A tryptophan, set among leucines where helices meet a run of β-strands, is the landmark of this site on an NADP-dependent oxidoreductase domain-containing protein from Ogataea haglerorum.

Target sequence: MAPAQSLLLNTGRKIPTVGLGVYKTPAEQCTSLIYEALNVGYRHIDSAALYDNEEEVCEGIAQWLAEDPSRKREDIFYTTKIGDGSHGYEKAKNAIKVSLEKAKKIQYIDLILIHSPQSDGERRHGTWKALEEAYEAGTVKNIGVSNYGVKHLKELLAYPDLKRPESCRPRGRENGREVQQNRRSDPHKVVSRTRFHHPAEDRHQGPTGPEPRRVQL

Starting 70-residue minibinder: GLKVKHSFVIDFGKISVVVNIQEGDEEKPYVVNMDPDDLDDGTVTVDHVDEDGNVIKVPVDLNADDDDDD

Here is the predicted structure of the unmutated complex.
């Protein structure tokens, strides 16, 4: 069995490589499905507000953790997402509050994503601000975006009030020359460039067609 | 077949690209950590191990943000 079944995120936290998505899993089946999935080794559970099953998913996690004191909350990675109808600072703040209430038995959420960019620039900005506040409060350990391309990601990175780690976190590293070293092919930045070749992917969509779910394992 | 999606985890301007590859009922994540300055490169490739143990190179085009999701 491979013990290193997690990947390191830029926050210093780890995301487990064996994960289960619960898209369109009926809520009444989720608690038992999650419990069984954890028994067989899943450690990342991926839901969304749109899936209408967050509370039942979290109940399954909580039951599994409570059954055996050697099971640690930090070994489970729970992801959920803010739906498009909840974009904007006040709506997103409320959506996060609802997701946190549904996750109260497991104490925190490991990752909340903006589910897609489909609103407008002002509402996307407010949504991100609400997420940053939850991240700073410690109730959400990582924040991010889904279904963004580079255009929308650059919009986000250009927010004038974006939280940045200017002095909050030491890098343990020298700056100044990073750019020069990068051009010399430093293939050892493997985590940031694991790949072999550039592809031509089928970029057309159905970005998510009829997504099966992780079905009952 | 394979369905490939990606998302970005962002902490104070640093980026992890989380690539989820769905094969059948299983979803496997991969992480590429990158600087924002590398976004214009536009592509990452992950080494996906299929259920038979074969390594398949799966390209992810970050510039193919398809505005049809808008």
């Amino acid at each position: 069995m491979a013990p290193a079944q997690s990947l390191l995120l830029n926050t210093g936290r780890k995301i487990p490589t064996v994960g289960l998505g619960v898209y369109k899993t009926p809520a009444e089946q989720c608690t038992s499905l999650i419990y069984e999935a954890l028994n067989v080794g899943y450690r990342h559970i991926d839901s969304a507000a749109l899936y209408d099953n967050e509370e039942e998913v979290c109940e399954g996690i909580a039951q599994w953790l409570a059954e055996d004191p050697s099971r640690k909350r930090e070994d489970i990675f729970y992801t959920t997402k803010i739906g498009d109808g909840s974009h904007g600072y006040e709506k997103a703040k409320n959506a996060i509050k609802v997701s946190l209430e549904k996750a109260k038995k497991i104490q925190y959420i490991d990752l909340i994503l903006i589910h897609s960019p489909q609103s407008d620039g002002e509402r996307r900005h407010g949504t991100w601000k609400a997420l940053e506040e939850a991240y700073e409060a410690g109730t959400v350990k990582n924040i991010g975006v889904s279904n963004y391309g580079v255009k929308h990601l650059k919009e986000l990175l250009a927010y004038p009030d974006l939280k940045r780690p200017e002095s909050c976190r030491p890098r343990g590293r020298e700056n100044g020359r990073e750019v020069q070293q990068n051009r010399r092919s430093d293939p050892h930045k493997v985590v940031s460039r694991t790949r072999f070749h550039h592809p031509a992917e089928d970029r057309h969509q159905g970005p998510t067609g009829p997504e099966p779910r992780r079905v009952q394992l | 077949g394979l369905k490939v999606k990606h998302s970005f985890v962002i902490d104070f301007g640093k980026i992890s690209v989380v690539v989820n590859i769905q094969e059948g009922d299983e979803e496997k994540p991969y992480v590429v950590n990158m600087d924002p300055d590398d976004l214009d490169d536009g592509t990452v490739t992950v080494d996906h191990v299929d259920e038979d143990g074969n390594v398949i190179k799966v390209p992810v085009d970050l510039n193919a943000d398809d505005d049809d999701d808008d």

All structures and outcomes here are model predictions, so experiments could show different effects on binding.

That tryptophan is the target's Trp128. Binder Ile10 rests against it and Leu156, while binder Phe8 lies against Val145, Tyr148 and Leu153. Both belong to the binder's first strand, whose backbone hydrogen-bonds to target Ile143 and Val145. Substitutions always refer to the binder, and each variant is compared with the template, the best design up to that point.

The first variant combines L39A and N63R. Leu39, in the binder's helix, leans on target Leu153 and Lys154, and the loop residue Asn63 touches target Val150. The pair ranks worse, and no reliable pose emerges. Alanine may give up useful hydrophobic surface, or arginine may fit poorly near the target's Lys151 and Lys154, but their effects cannot be separated.

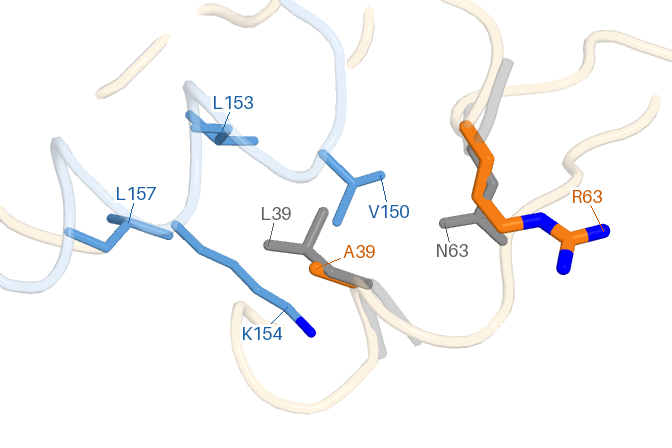
L39A and N63R near target Val150, Leu153 and Lys154, with old side chains gray, new ones orange and target residues blue. In every panel, a dashed line is a polar contact in that particular model; the description keeps to bonds found in a majority of the models.

V31D changes a valine in the third strand that sits against target Leu7 and Leu9. It is far inferior by the score, and the model cannot place the binder with confidence. A carboxylate between leucines would probably lose water without gaining a polar partner, and aspartate is also a poor strand former.

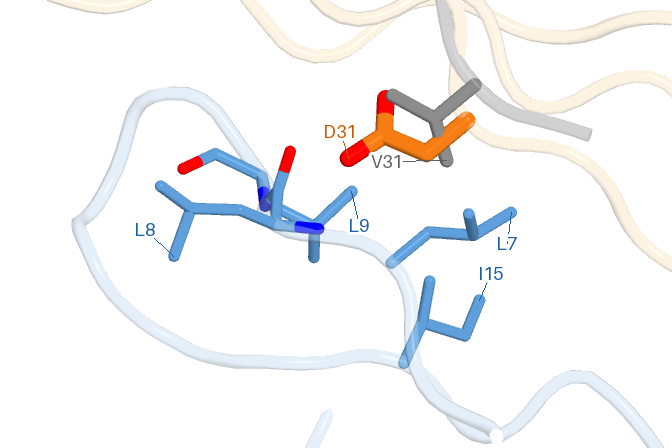
V31D beside target Leu7, Leu8, Leu9 and Ile15.

Thr45, in the fourth strand, has no consistent contact with the target. With T45H, the ranking is essentially unchanged. The pose moves, but histidine finds no lasting partner either, which likely explains the indifference.

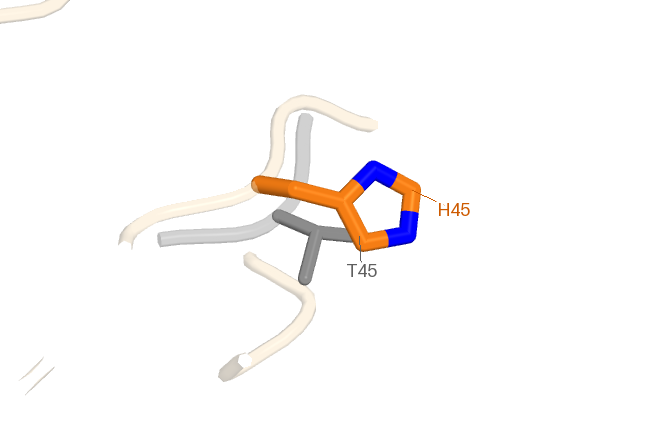
T45H, with no target residue near enough to be drawn.

H6S and V9S both fall in the first strand, where His6 hydrogen-bonds to the backbone of target Tyr148 and Val9 nestles against target Leu111 and Asn142. Together they underperform in silico, leaving the pose uncertain. Serine may be too short to replace the histidine's bond and too small and polar to replace the valine, and either loss could be responsible.

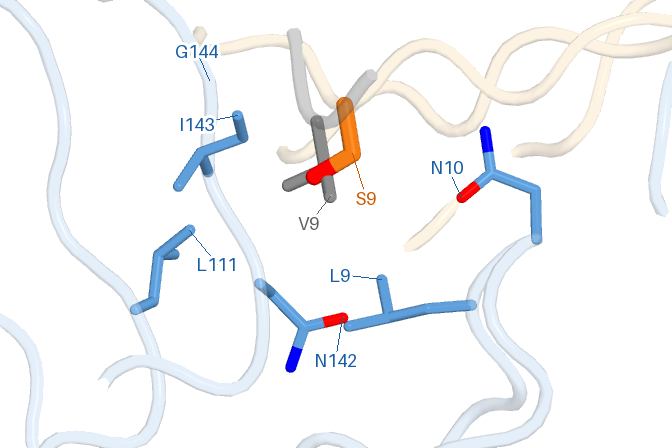
V9S near target Leu9, Leu111, Asn142 and Ile143.

The next variant pairs Y30M with V44E. Tyr30, in the third strand, only grazes target Leu7, and Val44, in the fourth, makes no regular contact. By the model, this variant is less likely to bind, and it has no dependable pose. The contacts do not explain why, though removing an aromatic and a β-branched residue might unsettle the binder's own sheet.

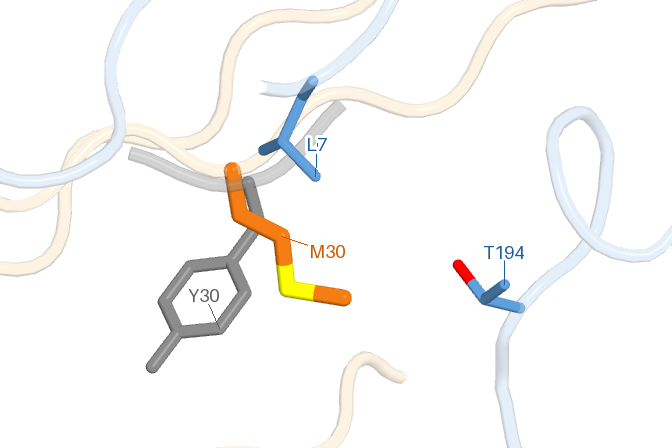
Y30M near target Leu7 and Thr194.

K3F puts an aromatic ring early in the first strand, where Lys3 has no settled partner. The variant ranks about level with the template. In a shifted pose, Phe3 just brushes target Glu211 and binder Asp65 meets target Asn147. The ring presumably buries too little surface to matter.

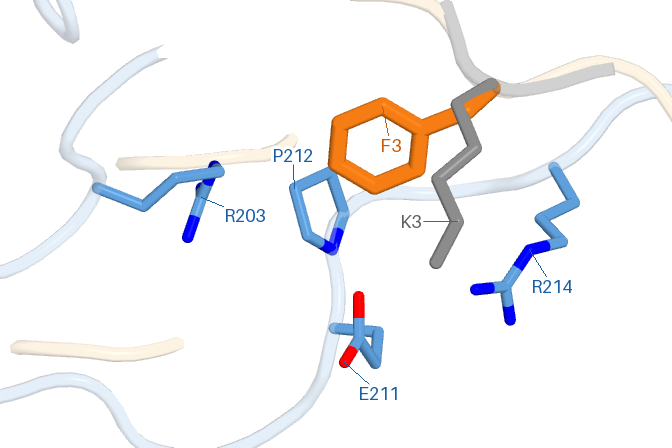
K3F near target Arg203, Glu211, Pro212 and Arg214.

V9E alters, on its own, the valine that lies against target Leu111 and Asn142. It ranks far worse and yields no trustworthy pose. The likely cost is a charge pressed against a leucine, in the strand that pairs with the target. This also fits the earlier serine variant, suggesting that position 9 needs a nonpolar side chain.

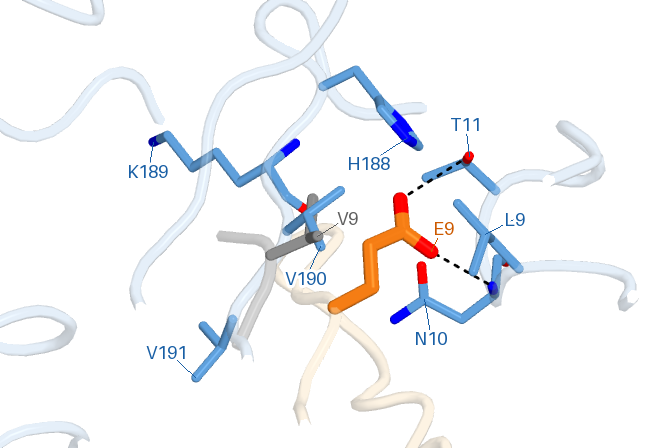
V9E with target Leu9, Asn10, Thr11 and Lys189.

F12Q lies in the loop after the first strand, where Phe12 touches target Tyr135, Lys163, Arg164 and Pro165. This variant outperforms the template in silico and takes its place. The pose adjusts, and Gln12 lets go of Tyr135 while keeping the other neighbors. A flexible amide may suit this basic, probably exposed loop better than a large hydrophobic ring.

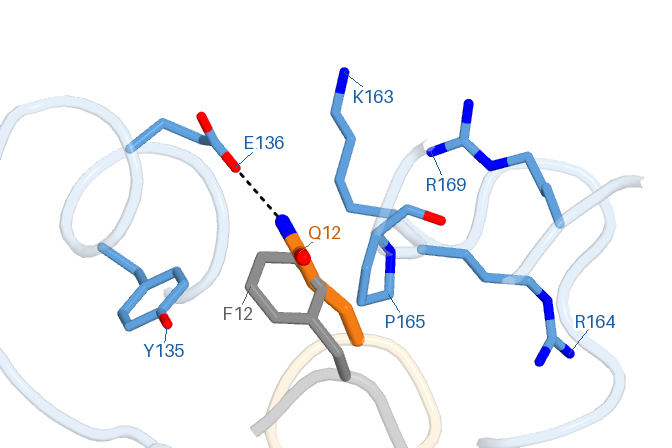
F12Q among target Tyr135, Lys163, Arg164 and Pro165.

P29V replaces a third-strand proline that rests on target Thr17. The result is far superior by the score and becomes the template. Val29 now contacts target Ile15 as well as Thr17, and forms a backbone-to-backbone hydrogen bond with Thr17. Proline has no amide hydrogen to donate, so valine plausibly frees this strand to pair with the target while adding a strand-friendly hydrophobic side chain. As the pose shifts, binder His6 regains its bond to target Tyr148, Ser7 meets target Leu113, and contacts around target Leu9 and Asn10 are reshuffled.

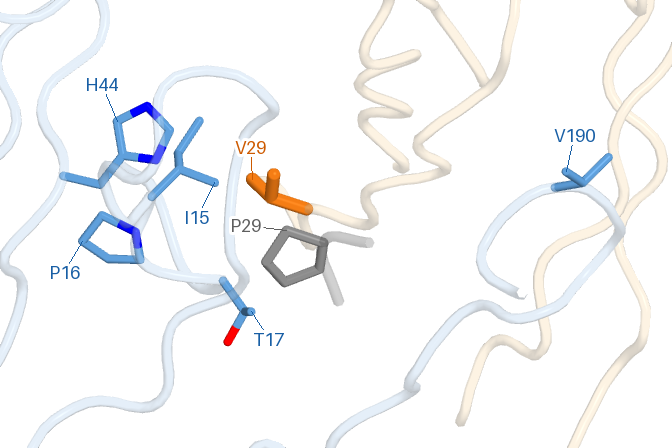
P29V next to target Ile15, Pro16 and Thr17.

K3W and D68H come together. In the current template, Lys3 lies against target Arg214, and Asp68, in the binder's tail, against target Gln118. The score hardly moves. Trp3 adds target Pro212, His68 only skims Gln118, and in the altered pose binder Lys5 forms a salt bridge with target Asp46 while binder Val49 leaves target Phe196. These peripheral gains and losses may simply cancel.

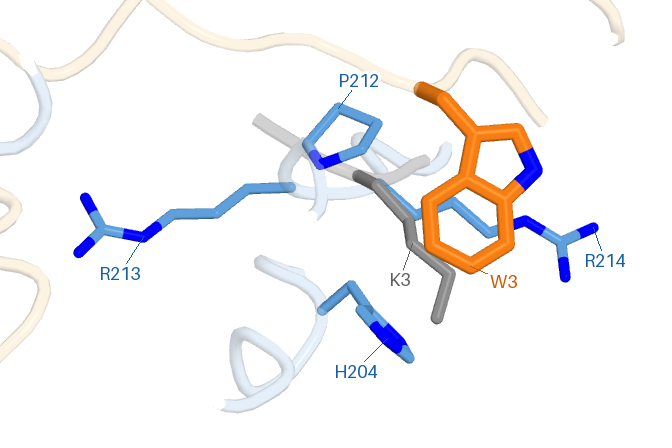
K3W near target Pro212, Arg213 and Arg214.

D69E lengthens a tail residue that lightly touches target Ser119, Asp120 and Arg124. It performs much like the template in silico. Glu69 holds no stable contact, and as the pose moves, binder Asp25 pairs with the backbone of target Gly21 while Val49 parts from target Phe196. The same charge on a loosely held tail probably changes little.

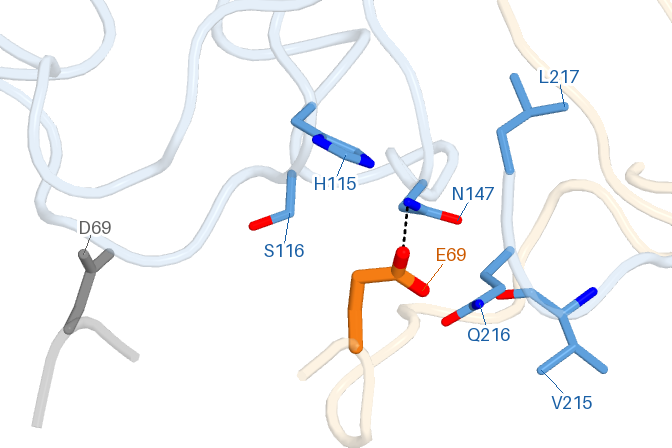
D69E near target His115, Ser116 and Asn147.

K5N and E26Q each remove a charge. Lys5, in the first strand, touches target Leu217, and Glu26, in the third, lies against target Tyr42 and hydrogen-bonds to it. The ranking is about the same. The pose shifts, with Asn5 adding target Val215 and Gln26 adding target Val18 while keeping the bond to Tyr42. An amide can evidently supply that bond too, so the charge seems dispensable.

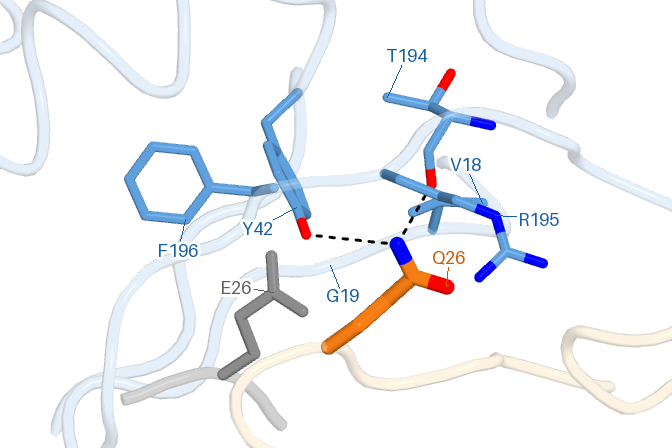
E26Q beside target Val18, Gly19 and Tyr42.

Y30F removes the hydroxyl from Tyr30, which has only glancing contact with target Leu7 and Arg195. By the model, binding is about equally likely. Phe30 settles against target Thr194, suggesting that the hydroxyl contributes little. Whether the ring itself matters stays open, since methionine was tried only alongside V44E.

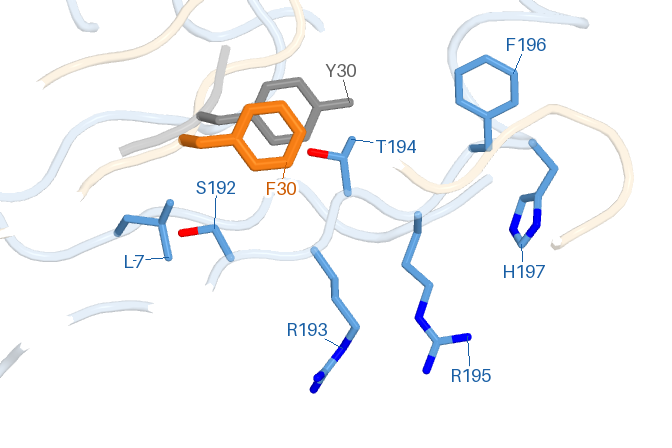
Y30F near target Leu7, Thr194 and Arg195.

V55E and D70Q affect the fifth strand, where Val55 contacts target Phe196, and the last residue, Asp70, which has no fixed partner. This variant ranks better and is the new template. Glu55 makes no persistent contact, while Gln70 lies against target Tyr23 and makes a backbone hydrogen bond with target His115. In the new pose, binder Asp65 meets target Pro117 and Asp66 pairs with the backbone of target Asn147. A better-seated tail may explain the gain, but neither substitution can be credited alone.

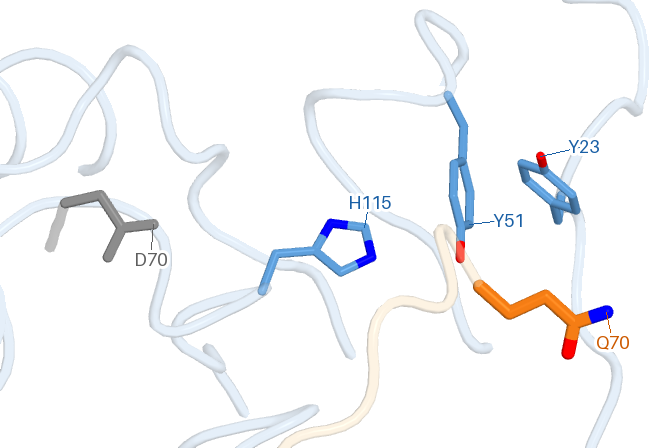
D70Q with target Tyr23, Tyr51 and His115.

N63D swaps an amide for a carboxylate in the loop where Asn63 now shares a backbone hydrogen bond with target Val150. It underperforms in silico. Asp63 still touches Val150 but loses that bond, and the shifted pose also separates binder His6 from target Tyr148 and Glu26 from target Tyr42. Extra charge on an already acidic tail may disturb the loop. Arginine also appeared in a poorer variant, which fits a preference for a neutral residue here, although that comparison included L39A.

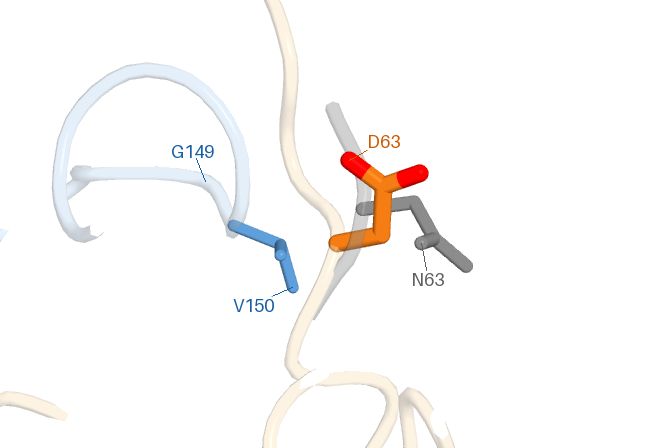
N63D beside target Gly149 and Val150.

D47I makes a fourth-strand position hydrophobic, where Asp47 has no sustained target contact. It is neither superior nor inferior by the score. The pose moves and Ile47 only grazes target Arg184, apparently finding no nonpolar pocket to fill.

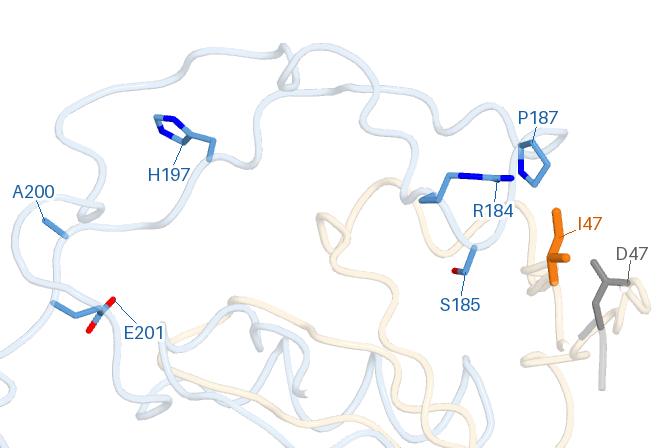
D47I near target Arg184, Ser185 and Pro187.

The best design overall carries F12Q, P29V, V55E and D70Q. It ranks far better than the start, and its predicted interface is confident.

Final sequence: GLKVKHSFVIDQGKISVVVNIQEGDEEKVYVVNMDPDDLDDGTVTVDHVDEDGNEIKVPVDLNADDDDDQ

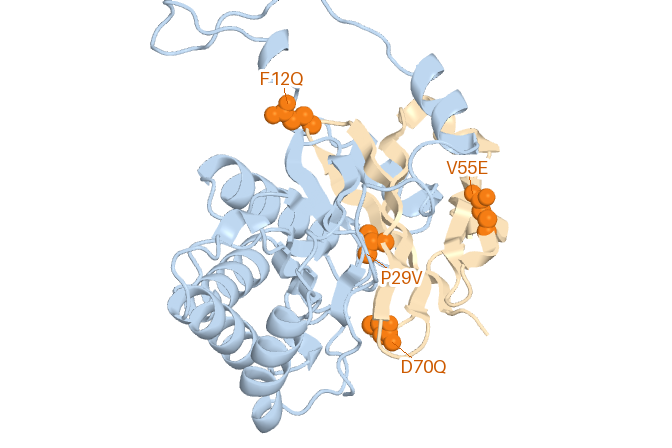
The final complex, with the target pale blue, the binder pale orange and side chains that differ from the start as orange spheres.

The predictions favor a binder that pairs backbone with this target and backs that pairing with hydrophobic side chains. In the first strand, Phe8 and Ile10 cover the target patch around Trp128, Tyr148 and Leu153, although neither was varied. Position 9 favors a nonpolar residue such as valine against target Leu111, as does position 31 against target Leu7 and Leu9. Position 29 favors a residue like valine that can pair with target Thr17 and reach target Ile15.

Around that core, the model prefers glutamine to phenylalanine at position 12, accepts an acid or an amide at 26 facing target Tyr42, and favors asparagine at 63 beside target Val150. Glu55 and Gln70 are supported only as a pair, and the substitutions tried at 3, 45, 47 and 69 make little difference. The things to avoid, by these predictions, are acidic side chains at 9, 31 and 63, and proline where the third strand meets the target's backbone.